The target is a SnoaL-like domain-containing protein from Streptosporangiales.

Target sequence: MSIEEIVAGFHAAMLHKSADELADLYAEDALHEFPFGGLAPYEGREAVRENYRATWGATPFEVEEVRQVALHRTQDPEVVVVEQTVHGTAGGHRLTVPGLLVLRIRDGKIVHTRDYMDTSAIAQVRAAG

Starting nanobody (VHH), numbered sequentially along the chain: EVQLVESGGGLVQPGGSLRLSCAASGFDLSDYSNYWVRQAPGKGLEWVATILSRDDRTYYVDSVKGRFTISRDNAKKSLYLQMNSLRAEDTAVYYCARGIKGNLWSSDGGITVAYRGQGTLVTVSS

Predicted structure:
Amino acid sequence: MSIEEIVAGFHAAMLHKSADELADLYAEDALHEFPFGGLAPYEGREAVRENYRATWGATPFEVEEVRQVALHRTQDPEVVVVEQTVHGTAGGHRLTVPGLLVLRIRDGKIVHTRDYMDTSAIAQVRAAG
Amino acid sequence: EVQLVESGGGLVQPGGSLRLSCAASGFDLSDYSNYWVRQAPGKGLEWVATILSRDDRTYYVDSVKGRFTISRDNAKKSLYLQMNSLRAEDTAVYYCARGIKGNLWSSDGGITVAYRGQGTLVTVSS
Repeated sequence: MSIEEIVAGFHAAMLHKSADELADLYAEDALHEFPFGGLAPYEGREAVRENYRATWGATPFEVEEVRQVALHRTQDPEVVVVEQTVHGTAGGHRLTVPGLLVLRIRDGKIVHTRDYMDTSAIAQVRAAG
Repeated sequence: EVQLVESGGGLVQPGGSLRLSCAASGFDLSDYSNYWVRQAPGKGLEWVATILSRDDRTYYVDSVKGRFTISRDNAKKSLYLQMNSLRAEDTAVYYCARGIKGNLWSSDGGITVAYRGQGTLVTVSS
């Protein structure tokens, strides 16, 4: 898969809340980490699958749109930076959740994700739900 | 049979240090991420630290960064947690853990672990 196809697949998985669609983009031994903290990293494709299955299965946030704001290629051809916003509702309130992903992609698979998740928006989702 | 046995807990004054040990058997530590988690009285499990399989990268919950160090000795089949500058809020039962597929996760602030030991109590009190 191309970088563009992988990024589109990532955003489709977020829209569908599909842990299987997301995990299938990852290499078997990939790492998914959260640099703003509070969550242990997910080591391996199956850890990504199981953690997102639990997380997306429990959230009150209904995703309506995932919008790509930008895709930045870097001097390292394996590394891209993706800016996106997730639009949806929780508890009748409309929310926009900005996010940034740093992806390393090798052989058509994600080998490393740094997920810079907006913790203030997550707090708003919890308060609304 | 997977077994994890923690030791090294005790009573310590604030600002003190302790080193926890975890003896592992029934699996190879280098094949899995290894964790320290803790449970304060009346609370759920809290993730404390992770050491990744193979490359030994380490991760910590923000409240312990700079004070705690996770390490692993694969030849001795042992996992360690060096705890420095201890605070009263570090009082908990500490467990070493291995996830089903090498990870821990939470959907609502709790943690689920597939394998952990009996725990070792750390009490930080003046």

The structures and binding effects described here may be plausible, but all are computed and none is measured.

What does Y59L, in the nanobody's CDR2, do to the starting design?

Predicted affinity decreases sharply, so the starting design remains the baseline. Y59 lies against target E33 and P41 and hydrogen-bonds to E33, whereas the leucine design cannot be placed reliably on the target. Leucine has neither the ring nor the hydroxyl, and either loss could matter.

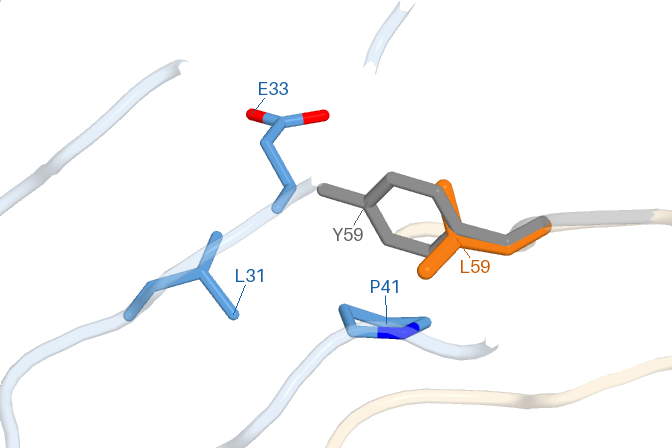
Y59L is laid onto the baseline pose near target L31, E33 and P41, with the old side chain gray, the new one orange and target residues blue. Dashes in these pictures mark polar contacts in a single prediction; the text goes by what most predictions agree on, which may be fewer bonds.

How does S33K, in CDR1, compare with the baseline?

This design is predicted to bind far more weakly. S33 forms a hydrogen bond with target E43, but lysine leaves the binding mode uncertain. Although its charge complements glutamate, its long side chain may not fit.

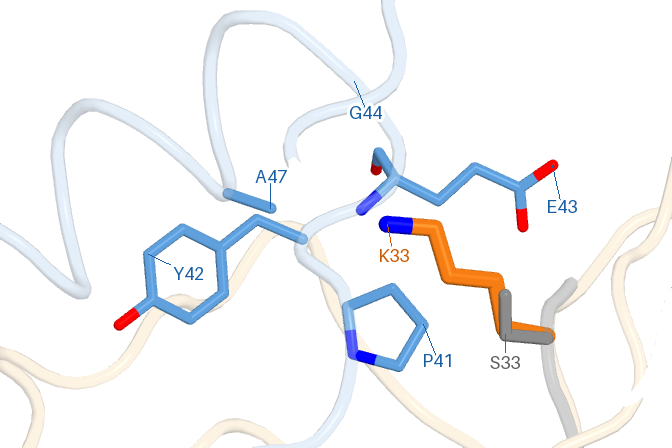
S33K is overlaid on the baseline pose near target P41, Y42 and E43.

What follows from W105H, in CDR3?

Predicted affinity is essentially unchanged, and tryptophan stays. W105 rests on target N51 and A54, while histidine rests on target E50, and the backbones of binder residues 104 and 105 gain hydrogen bonds to target N51. The new contacts may roughly offset the old.

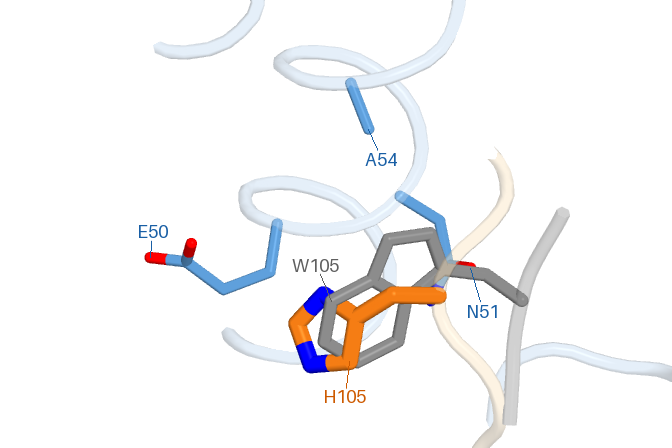
W105H is shown with target E50, N51 and A54.

Does removing a CDR1 side chain with S33G make a difference?

The design is predicted to bind about as tightly as the baseline and is not carried forward. Glycine gives up serine's hydrogen bond and only grazes target E43, which suggests that this bond contributes little.

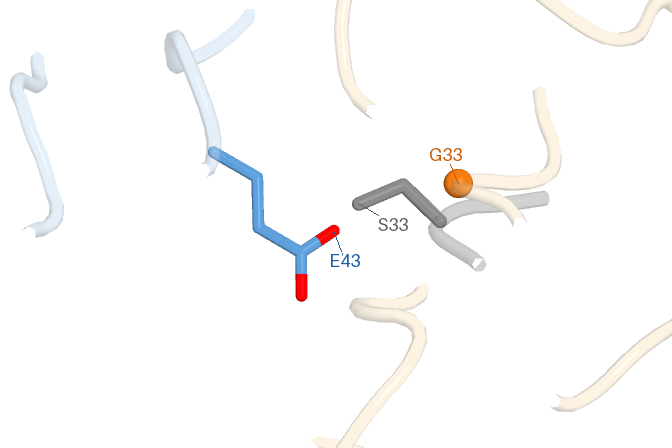
S33G appears beside target E43.

What about S33N at the same position?

A large decrease in predicted affinity results. Asparagine could in principle replace serine's hydrogen bond to target E43, yet no dependable pose emerges. With glycine tolerated and both lysine and asparagine disfavored, size is the likely constraint.

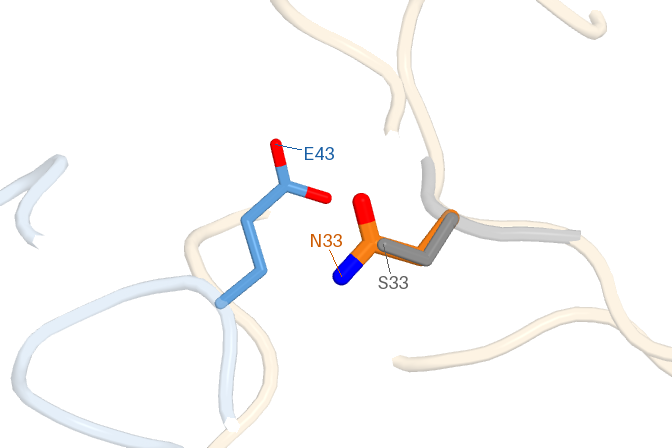
S33N is superimposed on the baseline pose beside target E43.

How does the nanobody respond to G102Y, in CDR3?

It is predicted to bind much more tightly, and this design becomes the baseline. Glycine has no consistent contact. Tyrosine nestles against target L39, A40 and Y42 and hydrogen-bonds to the A40 backbone, while its own backbone bonds to target N51 and T55. The pose also shifts, bringing binder L104 against target L39, T55 and M117. The gain probably reflects both the ring covering the target loop and the reseating of CDR3.

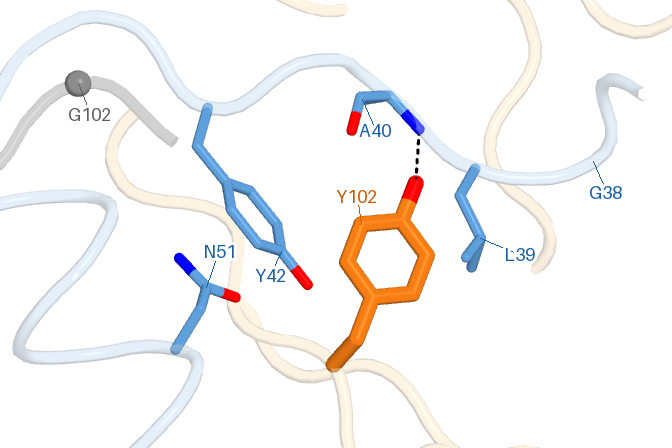
G102Y is shown near target L39, A40, Y42 and N51, with the earlier binder laid onto the new pose.

With Y102 in place, what is the effect of W105F?

Predicted affinity increases, and F105 joins the baseline. In the shifted pose, either ring contacts target T55, T59, P60, I122 and V125. The gains lie elsewhere: binder R54 forms a salt bridge with target E43, and binder K101 meets target A54. The smaller ring may let the nanobody settle better while covering the same largely nonpolar patch.

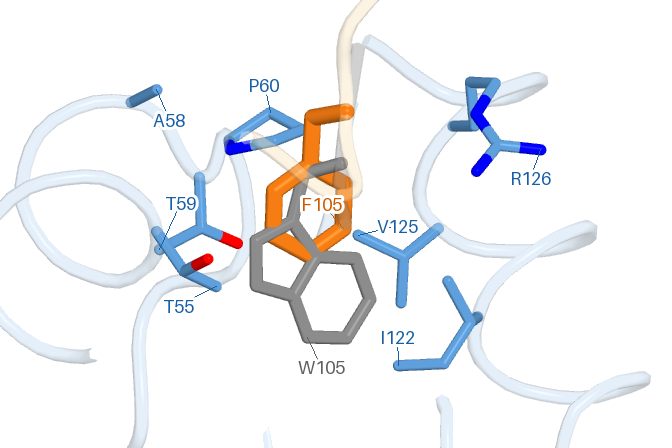
W105F is drawn among target T55, T59, P60, I122 and V125.

Where does R57Y, in CDR2, leave the design?

Predicted affinity holds about level, and the baseline keeps arginine. R57 only brushes target L31, and tyrosine finds no lasting partner, as might be expected at the edge of an interface. Binder Y102 loses its packing with target Y42, and binder F105 with target P60, at no evident cost.

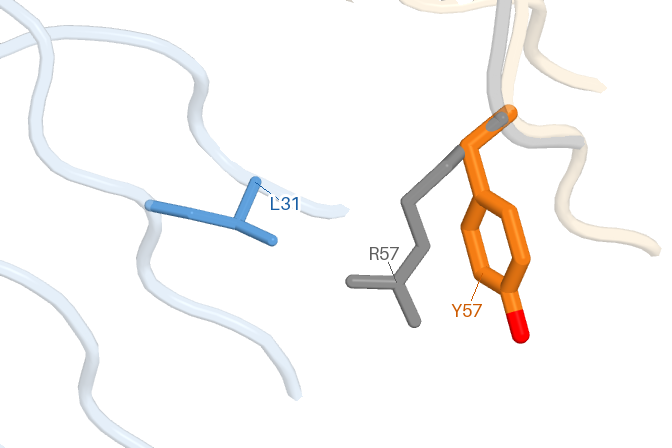
R57Y is shown alongside target L31.

What happens when Y59A trims a CDR2 side chain to a methyl group?

The design is predicted to bind much more weakly. In this baseline Y59 presses against target E33 and P41, but alanine reaches only P41, and the salt bridge from binder R54 to target E43 disappears. Since Y59 no longer hydrogen-bonds to E33 here, and leucine also fares poorly, the broad ring seems to be what matters.

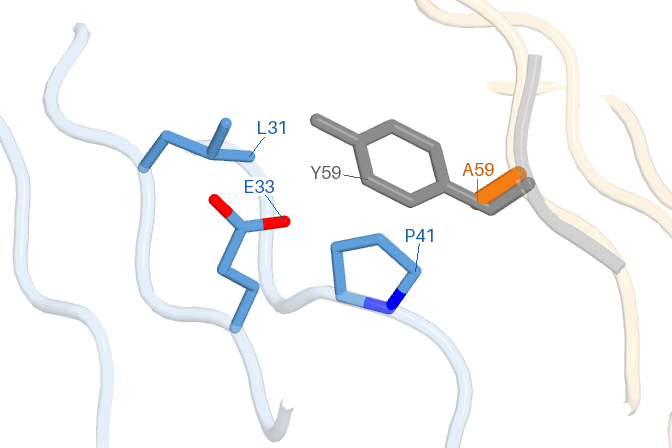
Y59A appears with target L31, E33 and P41.

How does L104D, in CDR3, fare?

Predicted affinity decreases steeply. Leucine sits against target L39, T55 and M117, with a hydrogen bond from its backbone to target R126. With aspartate, no convincing complex is modelled, probably because burying a charge on this mostly hydrophobic surface is costly.

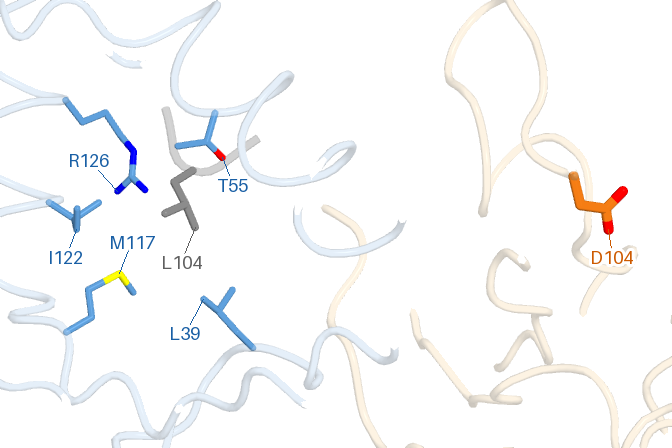
L104D is laid onto the baseline pose near target L39, T55, M117 and R126.

What comes of the CDR2 substitution R54F?

Binding is predicted to be far weaker. Arginine makes a salt bridge with target E43 and a hydrogen bond to the backbone of target D29. Phenylalanine keeps the binder's backbone bond to E43 and lies against that residue, but loses both of the other interactions. A nonpolar ring appears ill suited to this acidic spot.

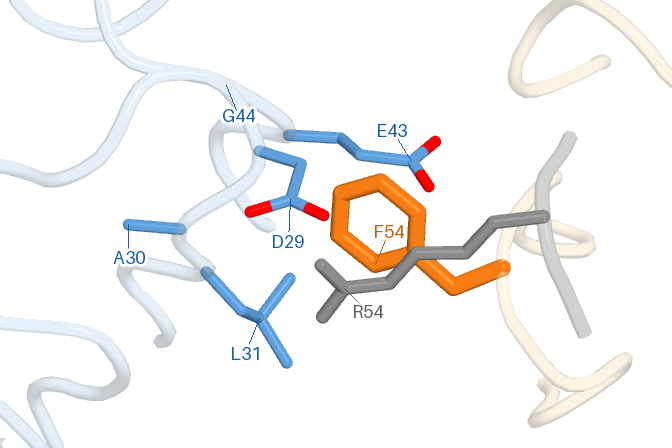
R54F is shown near target D29, L31 and E43.

Does swapping leucine for its isomer, with L104I, matter?

The design is predicted to bind more tightly and becomes the baseline. Isoleucine retains leucine's contacts, also reaches target F34 and I122, and adds a hydrogen bond from its backbone to target T55. Binder N103 gains contact with T55 and a bond to the backbone of target A54. Branching nearer the backbone may suit this hydrophobic surface, apparently enough to outweigh two losses: binder Y35 leaves target A40, and binder R54 gives up its salt bridge and backbone bond to target E43.

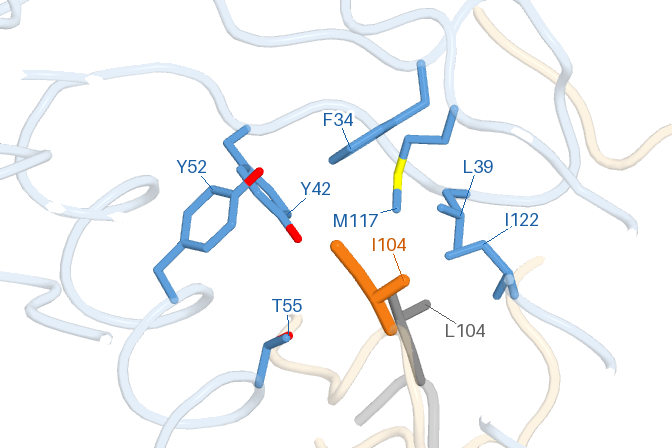
L104I is drawn among target F34, L39, T55, M117 and I122.

How does S33N behave in a baseline carrying Y102, I104 and F105?

Predicted affinity again decreases greatly. Serine still hydrogen-bonds to target E43, and the asparagine design again lacks a well-defined pose. The apparent size limit persists despite the changes in CDR3.

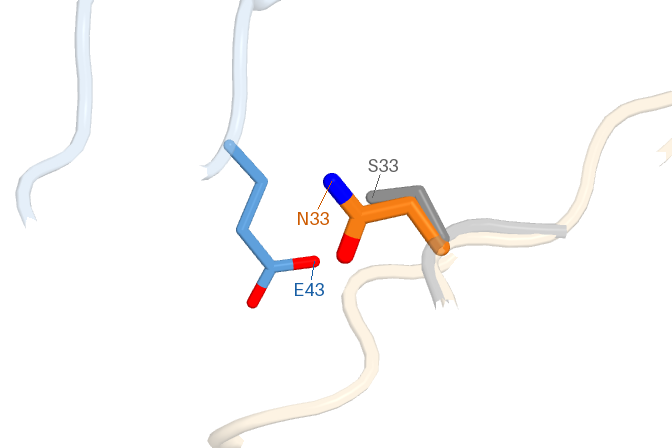
S33N is overlaid on the current baseline pose next to target E43.

What is the result of S53D, in CDR2?

The nanobody is predicted to bind far more weakly. S53 holds target E43 through both backbone and side-chain hydrogen bonds, while the aspartate design has no trustworthy placement. Repulsion between neighboring carboxylates is a likely cause.

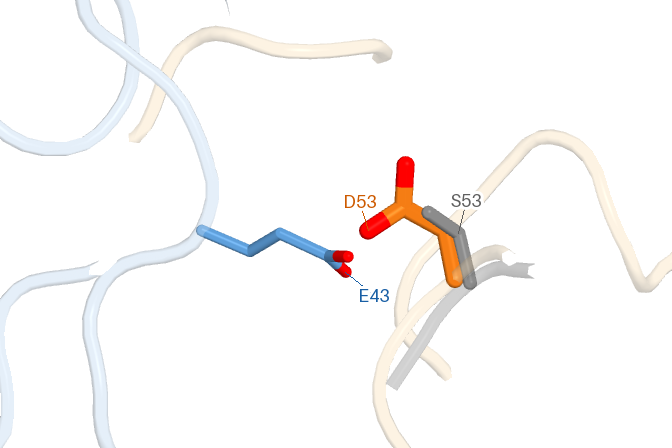
S53D is superimposed on the baseline pose beside target E43.

How does N103L, in CDR3, affect the design?

Predicted affinity decreases by a wide margin. Asparagine touches target A54 and T55 and hydrogen-bonds to the target backbone at A54 and A58. Leucine is similar in size but its side chain cannot form such bonds, which may explain why its complex is not modelled reliably.

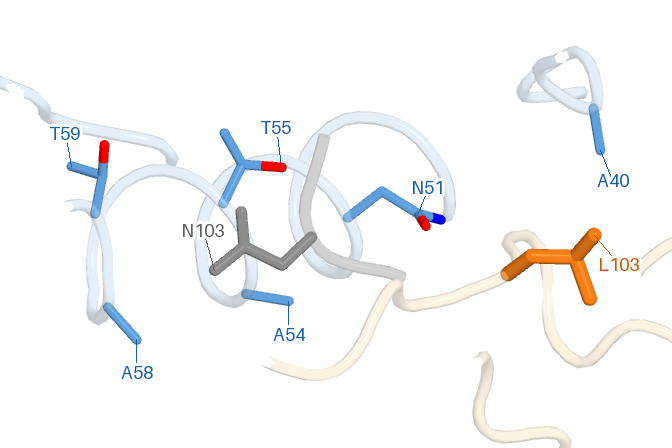
N103L is laid onto the baseline pose near target A54, T55 and A58.

The best design overall carries G102Y, L104I and W105F, and is predicted to bind much more tightly than the starting nanobody.

Its sequence: EVQLVESGGGLVQPGGSLRLSCAASGFDLSDYSNYWVRQAPGKGLEWVATILSRDDRTYYVDSVKGRFTISRDNAKKSLYLQMNSLRAEDTAVYYCARGIKYNIFSSDGGITVAYRGQGTLVTVSS

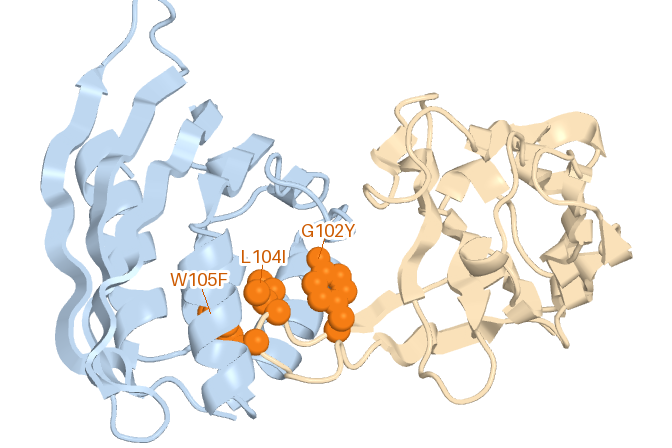
The whole final complex shows the target in pale blue and the binder in pale orange, with side chains that differ from the start as orange spheres.

Against this target, the predictions favor a CDR3 that combines hydrophobic packing with hydrogen bonds to the target backbone. Tyrosine at 102 covers the target loop at L39, A40 and Y42, and asparagine at 103 bonds to target A54 and A58. Isoleucine is preferred to leucine at 104, against target F34, L39, M117 and I122. With Y102 present, phenylalanine is preferred to tryptophan at 105, against target T59, I122 and V125.

Outside CDR3, the predictions favor small residues around target E43: serine or glycine at binder position 33 and serine at 53. They also favor arginine over phenylalanine at binder position 54, and tyrosine at 59 against target E33 and P41. Binder W47, T50 and L52 add packing along the target loop from G38 to E43, though no substitution tests them. The choices to avoid, each with a large predicted cost, are a larger side chain at binder position 33, aspartate at 53 or 104, a nonpolar replacement at 54 or 103, and loss of the ring at 59.